# Shaping a nanobody against a DUF3846 protein

Our target is a DUF3846 domain-containing protein from Eubacteriales: MSNENKIRILYVQPGKYPEERFVSNELHPLQQLVGGYMQAVYPWSKDKVALVCNDSGKVDGLPLNRYIEDYDVIAGNFFICGFSVEEFCSLTDKQFRYYEKLFRDPELFLPTPIGIMPMKCTPDQYKRLMQERNTANRGER

We start from this nanobody, numbered sequentially along its chain: EVQLVESGGGVVQPGGSLRLSCVASRIIYSFFNTAWYRQTPGNQRDWLATILNDTLFMYADSVKGRFTVSRDNAKNTVYLQMNSLRPEDTALYYCRDWTRMYWGQGTLVTVSS

A model of the two together, with the target as the first chain:
Amino acid sequence: MSNENKIRILYVQPGKYPEERFVSNELHPLQQLVGGYMQAVYPWSKDKVALVCNDSGKVDGLPLNRYIEDYDVIAGNFFICGFSVEEFCSLTDKQFRYYEKLFRDPELFLPTPIGIMPMKCTPDQYKRLMQERNTANRGER
Amino acid sequence: EVQLVESGGGVVQPGGSLRLSCVASRIIYSFFNTAWYRQTPGNQRDWLATILNDTLFMYADSVKGRFTVSRDNAKNTVYLQMNSLRPEDTALYYCRDWTRMYWGQGTLVTVSS
Repeated sequence: MSNENKIRILYVQPGKYPEERFVSNELHPLQQLVGGYMQAVYPWSKDKVALVCNDSGKVDGLPLNRYIEDYDVIAGNFFICGFSVEEFCSLTDKQFRYYEKLFRDPELFLPTPIGIMPMKCTPDQYKRLMQERNTANRGER
Repeated sequence: EVQLVESGGGVVQPGGSLRLSCVASRIIYSFFNTAWYRQTPGNQRDWLATILNDTLFMYADSVKGRFTVSRDNAKNTVYLQMNSLRPEDTALYYCRDWTRMYWGQGTLVTVSS
């Protein structure tokens, strides 16, 4: 454990199970996690946590990651962290367990007649189905 | 690189009002997560108010009801509206980005008869 100002976060990538990470609570390290400039949103009004994602992820065509009930779908990598009155901070153990369970399973986003629908899957299923979809879209065998 | 600039300080009589501005050269988090502080000589900076997006506002008890934080996304600007000013509000006022990289230079507010 270094003397760096690190915070405990939940890191969520498309097609993967979420991961615990300890990251420097500074602009550039946090931006690297989401692959660009950050957007912070607060979908859970009864909890002091932030969801931090790429601020242009959908426009830049980043892979759709997870659907957030009563908010939106998130594109690209994102992380969950706590917040205080002055800064982002570590997740508590209770917060970490809750959001880890919430985001456990990867999601594949399927077009339907009524819109884009999330389907939970395993990382292996995600990888296989994305390869099949990409091959079909290019017309490759 | 993001730079923060405070402005709007000045001299005002007790009971008066001022609006401070905090301008960033670039949007972070689609916008600021911004806190306001003040400092008198020989003392630590005191936290005053925080704005997260347009939906979360937090205030220190010493300024609640007198100070209001707000944001204009089109101008990349966060405001601190200070009403019912008192001599004890005399201080150097700072804004700060939550990423811990961005302090402003401060703007001086003097409240005197």

Every structure and every change in binding here is computed, not measured.

## Around target Tyr42 and Leu27

In round one we change the binder's isoleucine 28 to alanine and leucine 52 to glutamine. Ile28 has no lasting contact, while Leu52 rests against target Tyr42 and Phe83. So, this variant versus the start: it is predicted to bind more weakly. It finds no reliable placement, perhaps because a polar amide is a poor partner for those aromatic rings. The start remains our template, the best design so far.

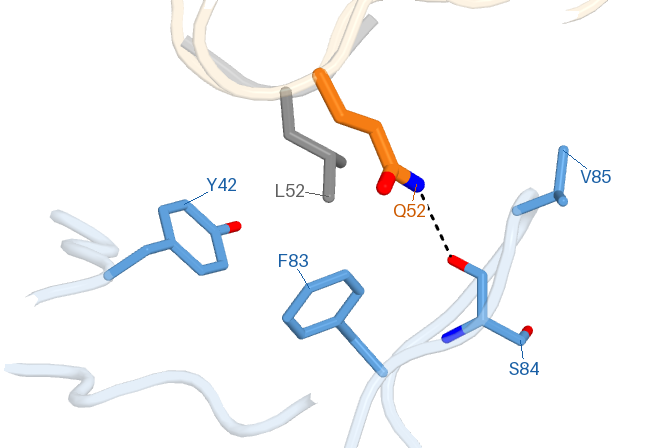
Leucine 52 to glutamine beside target Tyr42, Phe83 and Val85, with the old side chain gray, the new one orange and target residues blue. Here and below, any dashes link polar atoms that lie close in one sampled model; the text counts only contacts that most of the models share.

Round two pairs isoleucine 28 to alanine with methionine 101 to arginine. Met101 lies against target Leu27. This is likely a better binder than the template, the prediction says, and we carry both swaps forward. The binder shifts: Ala28 grazes target Tyr37, Arg101 forms a salt bridge with target Glu26, and binder Thr99 hydrogen-bonds to target Leu27, backbone to backbone. Pairing opposite charges plausibly helps, though neither swap is tested alone.

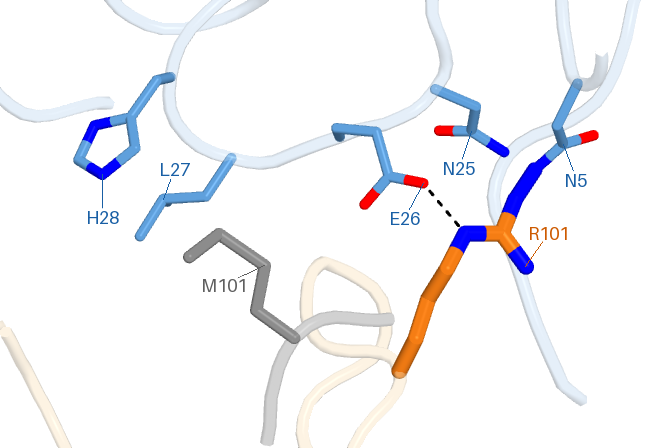
Methionine 101 to arginine, near target Asn25, Glu26 and Leu27.

Next we take asparagine 53 to serine and tyrosine 102 to tryptophan. In this template, Asn53 only brushes target Tyr42, and Tyr102 has no regular partner. The forecast: possibly no effect on affinity, so we keep neither. Binder Met58 picks up target Phe83, but neither new side chain engages the target, which may be why little changes.

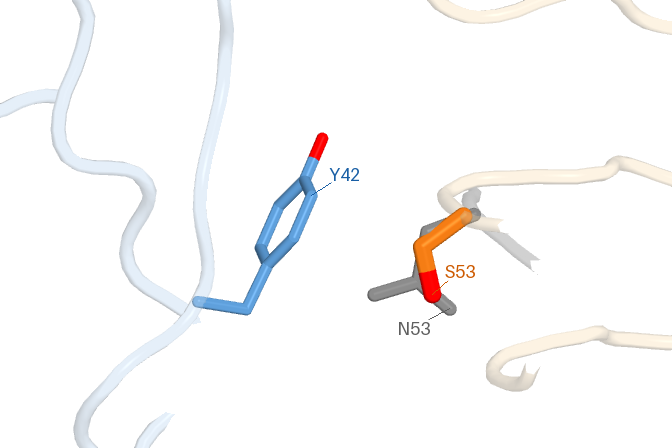
Asparagine 53 to serine, beside target Tyr42.

Round four changes tyrosine 29 to serine and threonine 99 to isoleucine. Tyr29 skims target Tyr37; Thr99 has its backbone bond and sits against target Leu27, Met38 and Phe88. Should we make these swaps, recognition of the target is expected to improve, and both join the template.

Ser29 has no stable contact in this model. Ile99 gives up Leu27 but keeps Met38 and Phe88, greasy neighbors that may prefer it to a polar threonine. Elsewhere, binder Asn53 bonds to the backbone of target Ala40, binder Leu56 meets target Phe83, and binder Trp98 moves its hydrogen bond from the backbone of target Glu86 to that of Val85. The credit belongs to the pair.

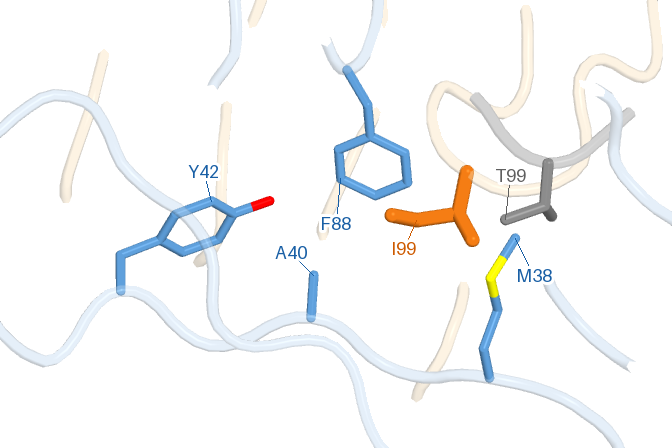
Threonine 99 to isoleucine near target Met38 and Phe88, with the old binder laid onto the new pose.

## The target loop from Phe83 to Phe88

Now we try asparagine 33 to valine with tryptophan 98 to valine. Asn33 hydrogen-bonds to target Tyr42. Trp98, besides its bond to Val85, presses against target Phe83, Glu86, Glu87 and Phe88. In this variant, predicted recognition is far poorer than in the template. No convincing complex emerges. Valine offers neither a hydrogen-bonding side chain nor a broad ring, so either swap could be responsible.

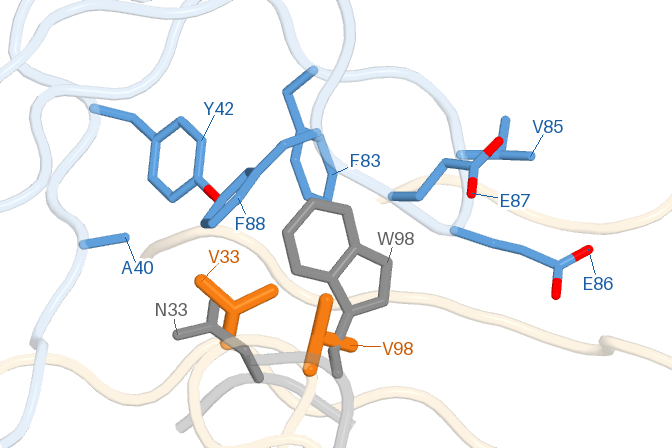
Tryptophan 98 to valine and asparagine 33 to valine, with target Tyr42, Phe83 and Val85 through Phe88.

Round six takes tryptophan 98 to glutamine and arginine 101 to lysine. Arg101 now hydrogen-bonds to the side chain and backbone of target Asn25. In terms of computed binding, this is a large step backward. We get no trustworthy pose to inspect, but suspicion falls on losing the tryptophan, which these two rounds share.

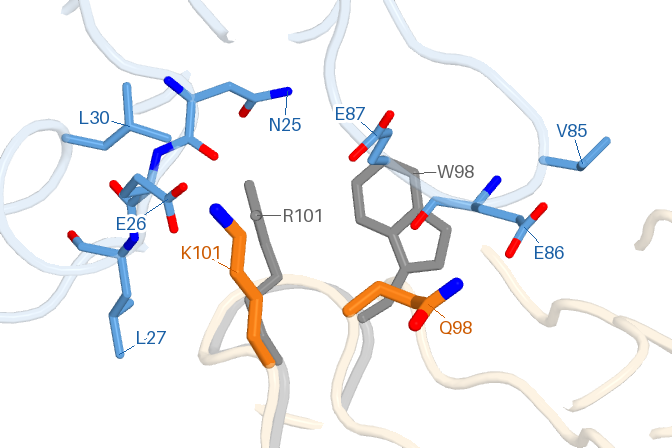
Tryptophan 98 to glutamine and arginine 101 to lysine near target Asn25, Glu26 and Glu86, with the variant laid onto the earlier pose.

Then comes a single swap against the same loop, tryptophan 98 to proline. So, proline versus the template: modelled binding is far weaker. Again the binder has no dependable placement. Changing this position alone is enough, probably through loss of the ring, although proline also constrains the backbone.

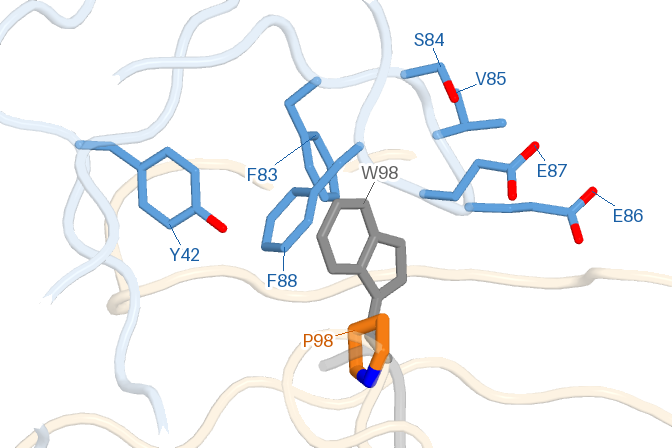
Tryptophan 98 to proline, with target Tyr42 and Phe83 through Phe88.

## The CDR2 face

Round eight changes leucine 56 to isoleucine. Leu56 leans on target Phe83. This is likely a better binder, by the calculation, and it becomes our template. Ile56 touches target Tyr42 as well as Phe83, and binder Arg101 regains its salt bridge with target Glu26. Moving the branch closer to the backbone seems to fit the same hydrophobic bulk against both rings.

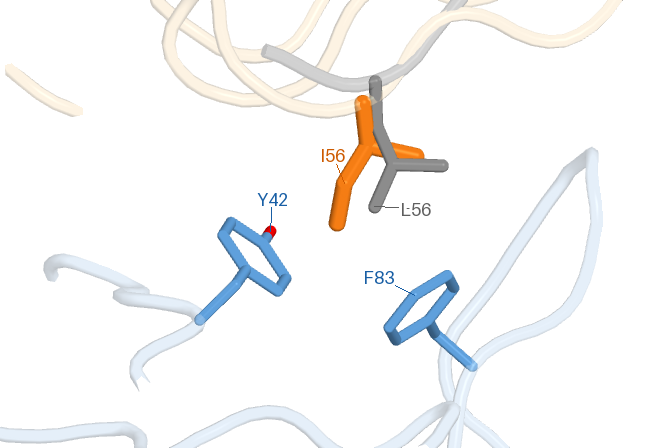
Leucine 56 to isoleucine, beside target Tyr42 and Phe83.

Nearby, we change threonine 55 to leucine and methionine 58 to tryptophan. Thr55 has no consistent partner; Met58 lies on target Phe83 and Val85. The prediction flags a possible large loss of affinity. Trp58 adds target Lys48 and Ser84 to those contacts, but in CDR3, Arg96 loses its bond to the backbone of target Glu86, Arg100 leaves target Leu27, and Arg101 loses its salt bridge. Extra bulk here may unseat the binder elsewhere, though we cannot separate the swaps.

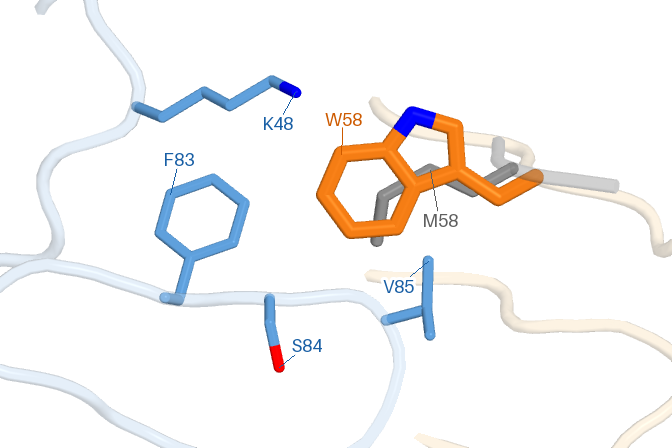
Methionine 58 to tryptophan, with target Lys48, Phe83, Ser84 and Val85.

## The CDR3 and CDR1 contacts

Round ten takes tryptophan 98 to phenylalanine, replacing the ring that spans target Phe83 and Glu86 through Phe88. With this swap, recognition is expected to continue about unaltered, and we keep tryptophan. Phe98 holds Glu86, Glu87 and Phe88, while giving up Phe83 and the hydrogen bond to Val85. An aromatic face appears to matter more than that bond.

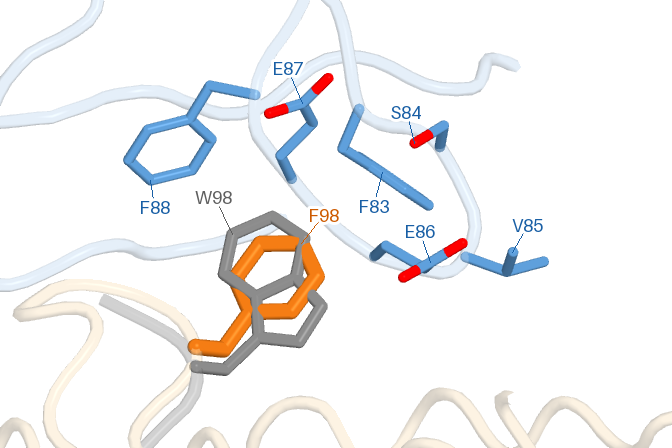
Tryptophan 98 to phenylalanine, against target Phe83 through Phe88.

Over in CDR1, we change serine 29 to leucine. In the current template, Ser29 hydrogen-bonds to target Asp55. In the leucine variant, modelled recognition is far poorer. Leu29 only just reaches target Met38, and the polar contacts of binder Trp98 and Arg101 rearrange. A small hydroxyl group probably suits the aspartate better than a larger, oily side chain does.

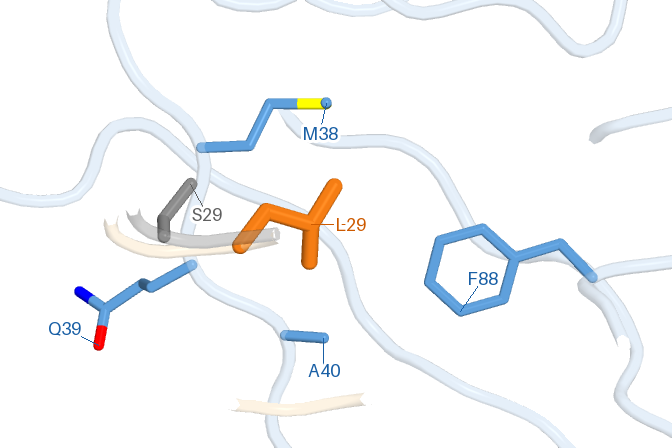
Serine 29 to leucine near target Met38, Gln39 and Ala40, with the old binder laid onto the new pose.

Round twelve combines tryptophan 98 to phenylalanine with arginine 100 to serine. Trp98 sits on its usual loop, and Arg100 on target Leu27. For predicted binding, this is neither a gain nor a loss, so the template stands. Phe98 covers target Phe83 and Glu86 through Phe88, and Ser100 still meets Leu27. That preserved packing may be enough, even though binder Arg96 loses its hydrogen bond; binder Arg101 also gains a salt bridge with target Glu87.

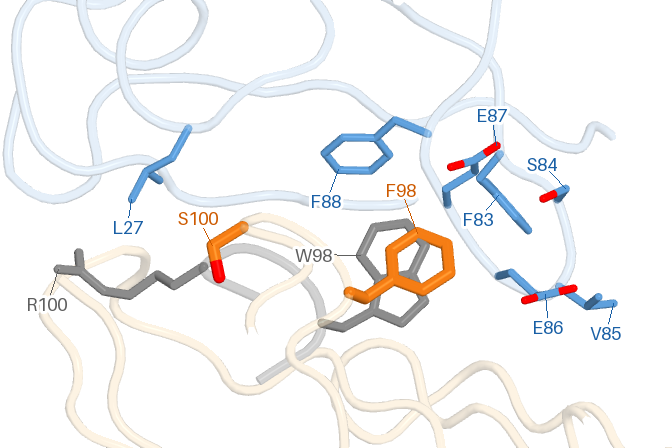
Tryptophan 98 to phenylalanine and arginine 100 to serine, with target Leu27 and Phe83 through Phe88.

What about asparagine 33 to glutamine, lengthening the amide that bonds to target Tyr42? Variant versus template: they are predicted to bind about the same, and asparagine stays. Gln33 keeps that bond, lies against the ring and bonds to the backbone of target Ala40. But binder Asn53 loses its own hold on Ala40 and Tyr42, so one residue seems simply to take over another's job.

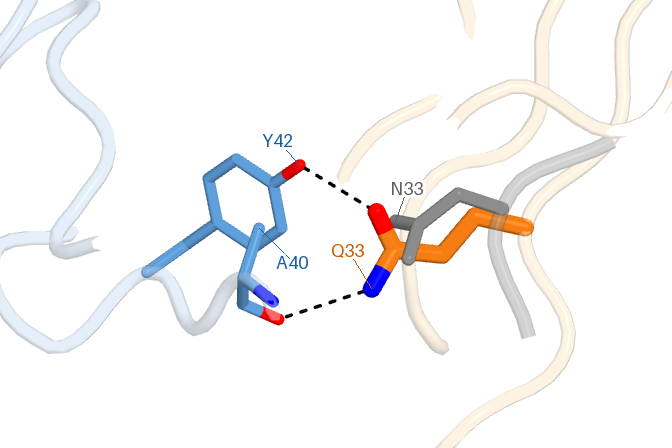
Asparagine 33 to glutamine, beside target Ala40 and Tyr42.

Round fourteen changes serine 29 to histidine and arginine 96 to proline. The old residues bond to target Asp55 and the Glu86 backbone, respectively. The computed verdict: likely a much poorer binder. His29 keeps the Asp55 bond and adds target Tyr37, while Pro96 makes no lasting contact and the binder shifts. We have seen Arg96's bond vanish without cost, so I suspect that proline distorts CDR3 or that histidine crowds its site.

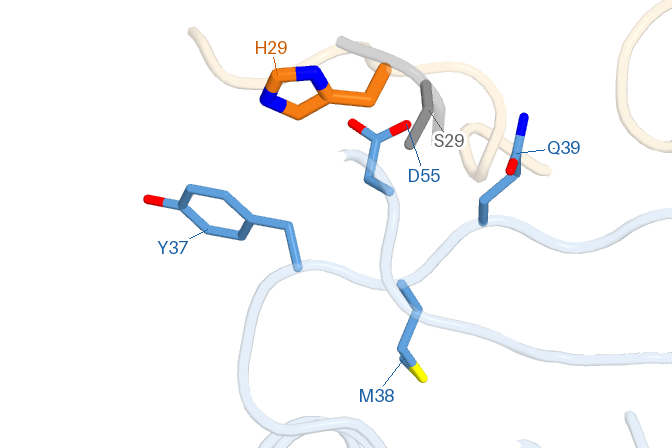
Serine 29 to histidine, with target Tyr37, Met38, Gln39 and Asp55.

## Back to target Tyr42, Phe83 and Leu27

Now we change leucine 52 to phenylalanine, where the leucine nestles against target Tyr42 and Phe83. The prediction flags a possible steep drop in affinity. Phe52 keeps both and adds target Val85, yet binder Met58 loses Phe83, and binder Asn53 and Arg96 lose their bonds to the target backbone. The ring may gain its contact by displacing its neighbors.

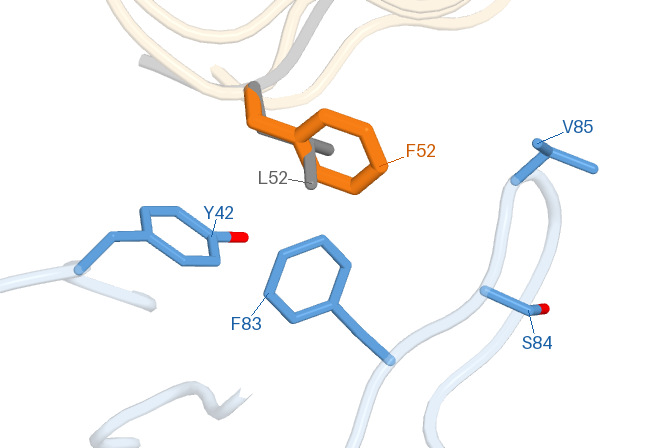
Leucine 52 to phenylalanine, with target Tyr42, Phe83, Ser84 and Val85.

Round sixteen makes arginine 100 to serine alone, at the contact with target Leu27. Should we make it, recognition is expected to deteriorate. Ser100 now scarcely reaches Leu27, binder Trp98 resettles, and binder Arg96 loses its bond. Alongside Phe98, this same serine keeps its packing and is tolerated, so the cost of a short side chain seems to depend on the ring at 98.

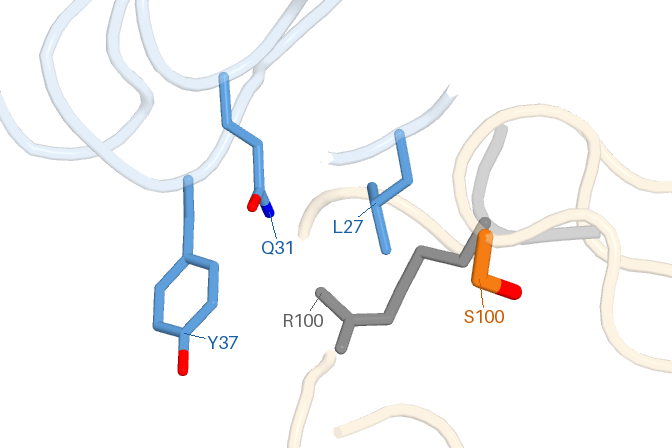
Arginine 100 to serine, near target Leu27, Gln31 and Tyr37.

We return to the contact with target Tyr42 and Phe83 for leucine 52 to threonine. In terms of modelled binding, this is a long step backward. Thr52 retains only Tyr42, and binder Arg96 and Arg101 lose hydrogen bonding. Threonine is probably too short and polar to span both rings.

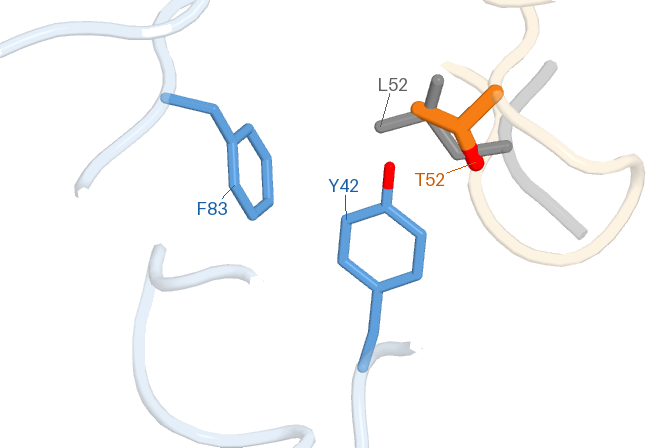
Leucine 52 to threonine, beside target Tyr42 and Phe83.

Round eighteen changes the binder's threonine 55 to aspartate, at a position without a regular target partner. In this variant, predicted recognition roughly equals that of the template, which we keep. The aspartate finds no partner either, which probably explains the tie. Binder Arg101 loses its salt bridge with target Glu26 at no evident cost.

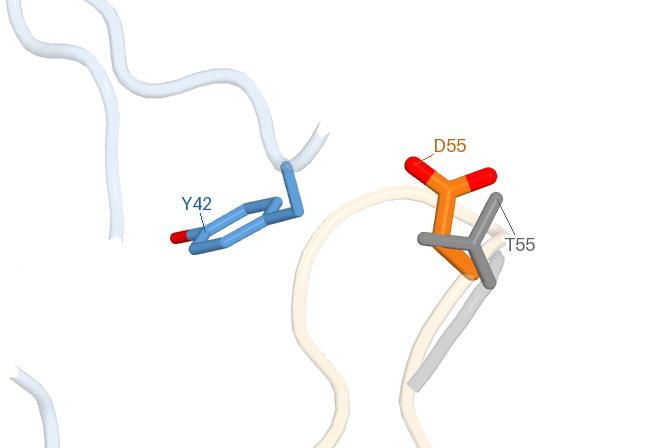
Threonine 55 to aspartate, near target Tyr42.

## The whole interface

Our best design is the template from round eight, predicted to bind far better than the start, with a confidently modelled interface. It carries isoleucine 28 to alanine, tyrosine 29 to serine, leucine 56 to isoleucine, threonine 99 to isoleucine and methionine 101 to arginine.

Here is its sequence: EVQLVESGGGVVQPGGSLRLSCVASRIASSFFNTAWYRQTPGNQRDWLATILNDTIFMYADSVKGRFTVSRDNAKNTVYLQMNSLRPEDTALYYCRDWIRRYWGQGTLVTVSS

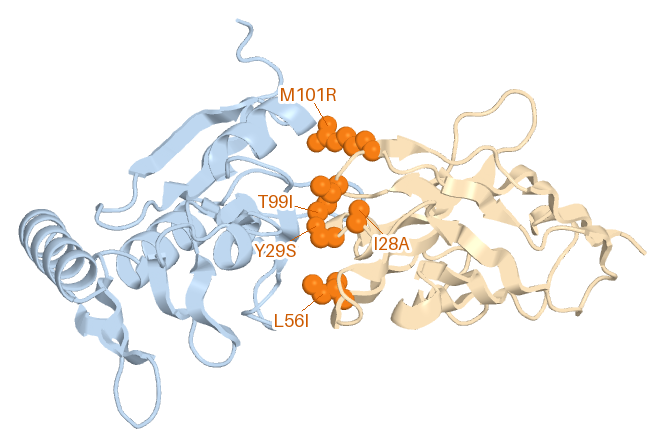
The final complex, with the target pale blue, the binder pale orange and side chains that differ from the start as orange spheres.

So what does this target want? The predictions favor an aromatic ring at binder position 98, tryptophan or phenylalanine, against the target loop from Phe83 to Phe88. They favor medium-sized hydrophobic side chains around target Tyr42, Phe83 and Val85: the binder's Leu52, Ile56 and Met58. Binder Tyr37, Trp47 and Thr50 also hold the loop at Val85 and Glu86, though no round tests them.

Around that core, they favor a small hydrogen-bonding residue at binder position 29, facing target Asp55, and accept either amide at 33, facing target Tyr42. On the evidence of paired swaps, they also favor isoleucine at 99 against target Met38 and Phe88, and arginine at 101 near target Asn25 and Glu26.

They argue against losing the ring at 98, making 52 polar or bulkier, putting leucine at 29, or trimming Arg100 to serine while Trp98 remains. Tryptophan at 58 and proline at 96 are suspect too. Throughout, the predictions favor a side chain that fits its own site and leaves the rest of the interface seated.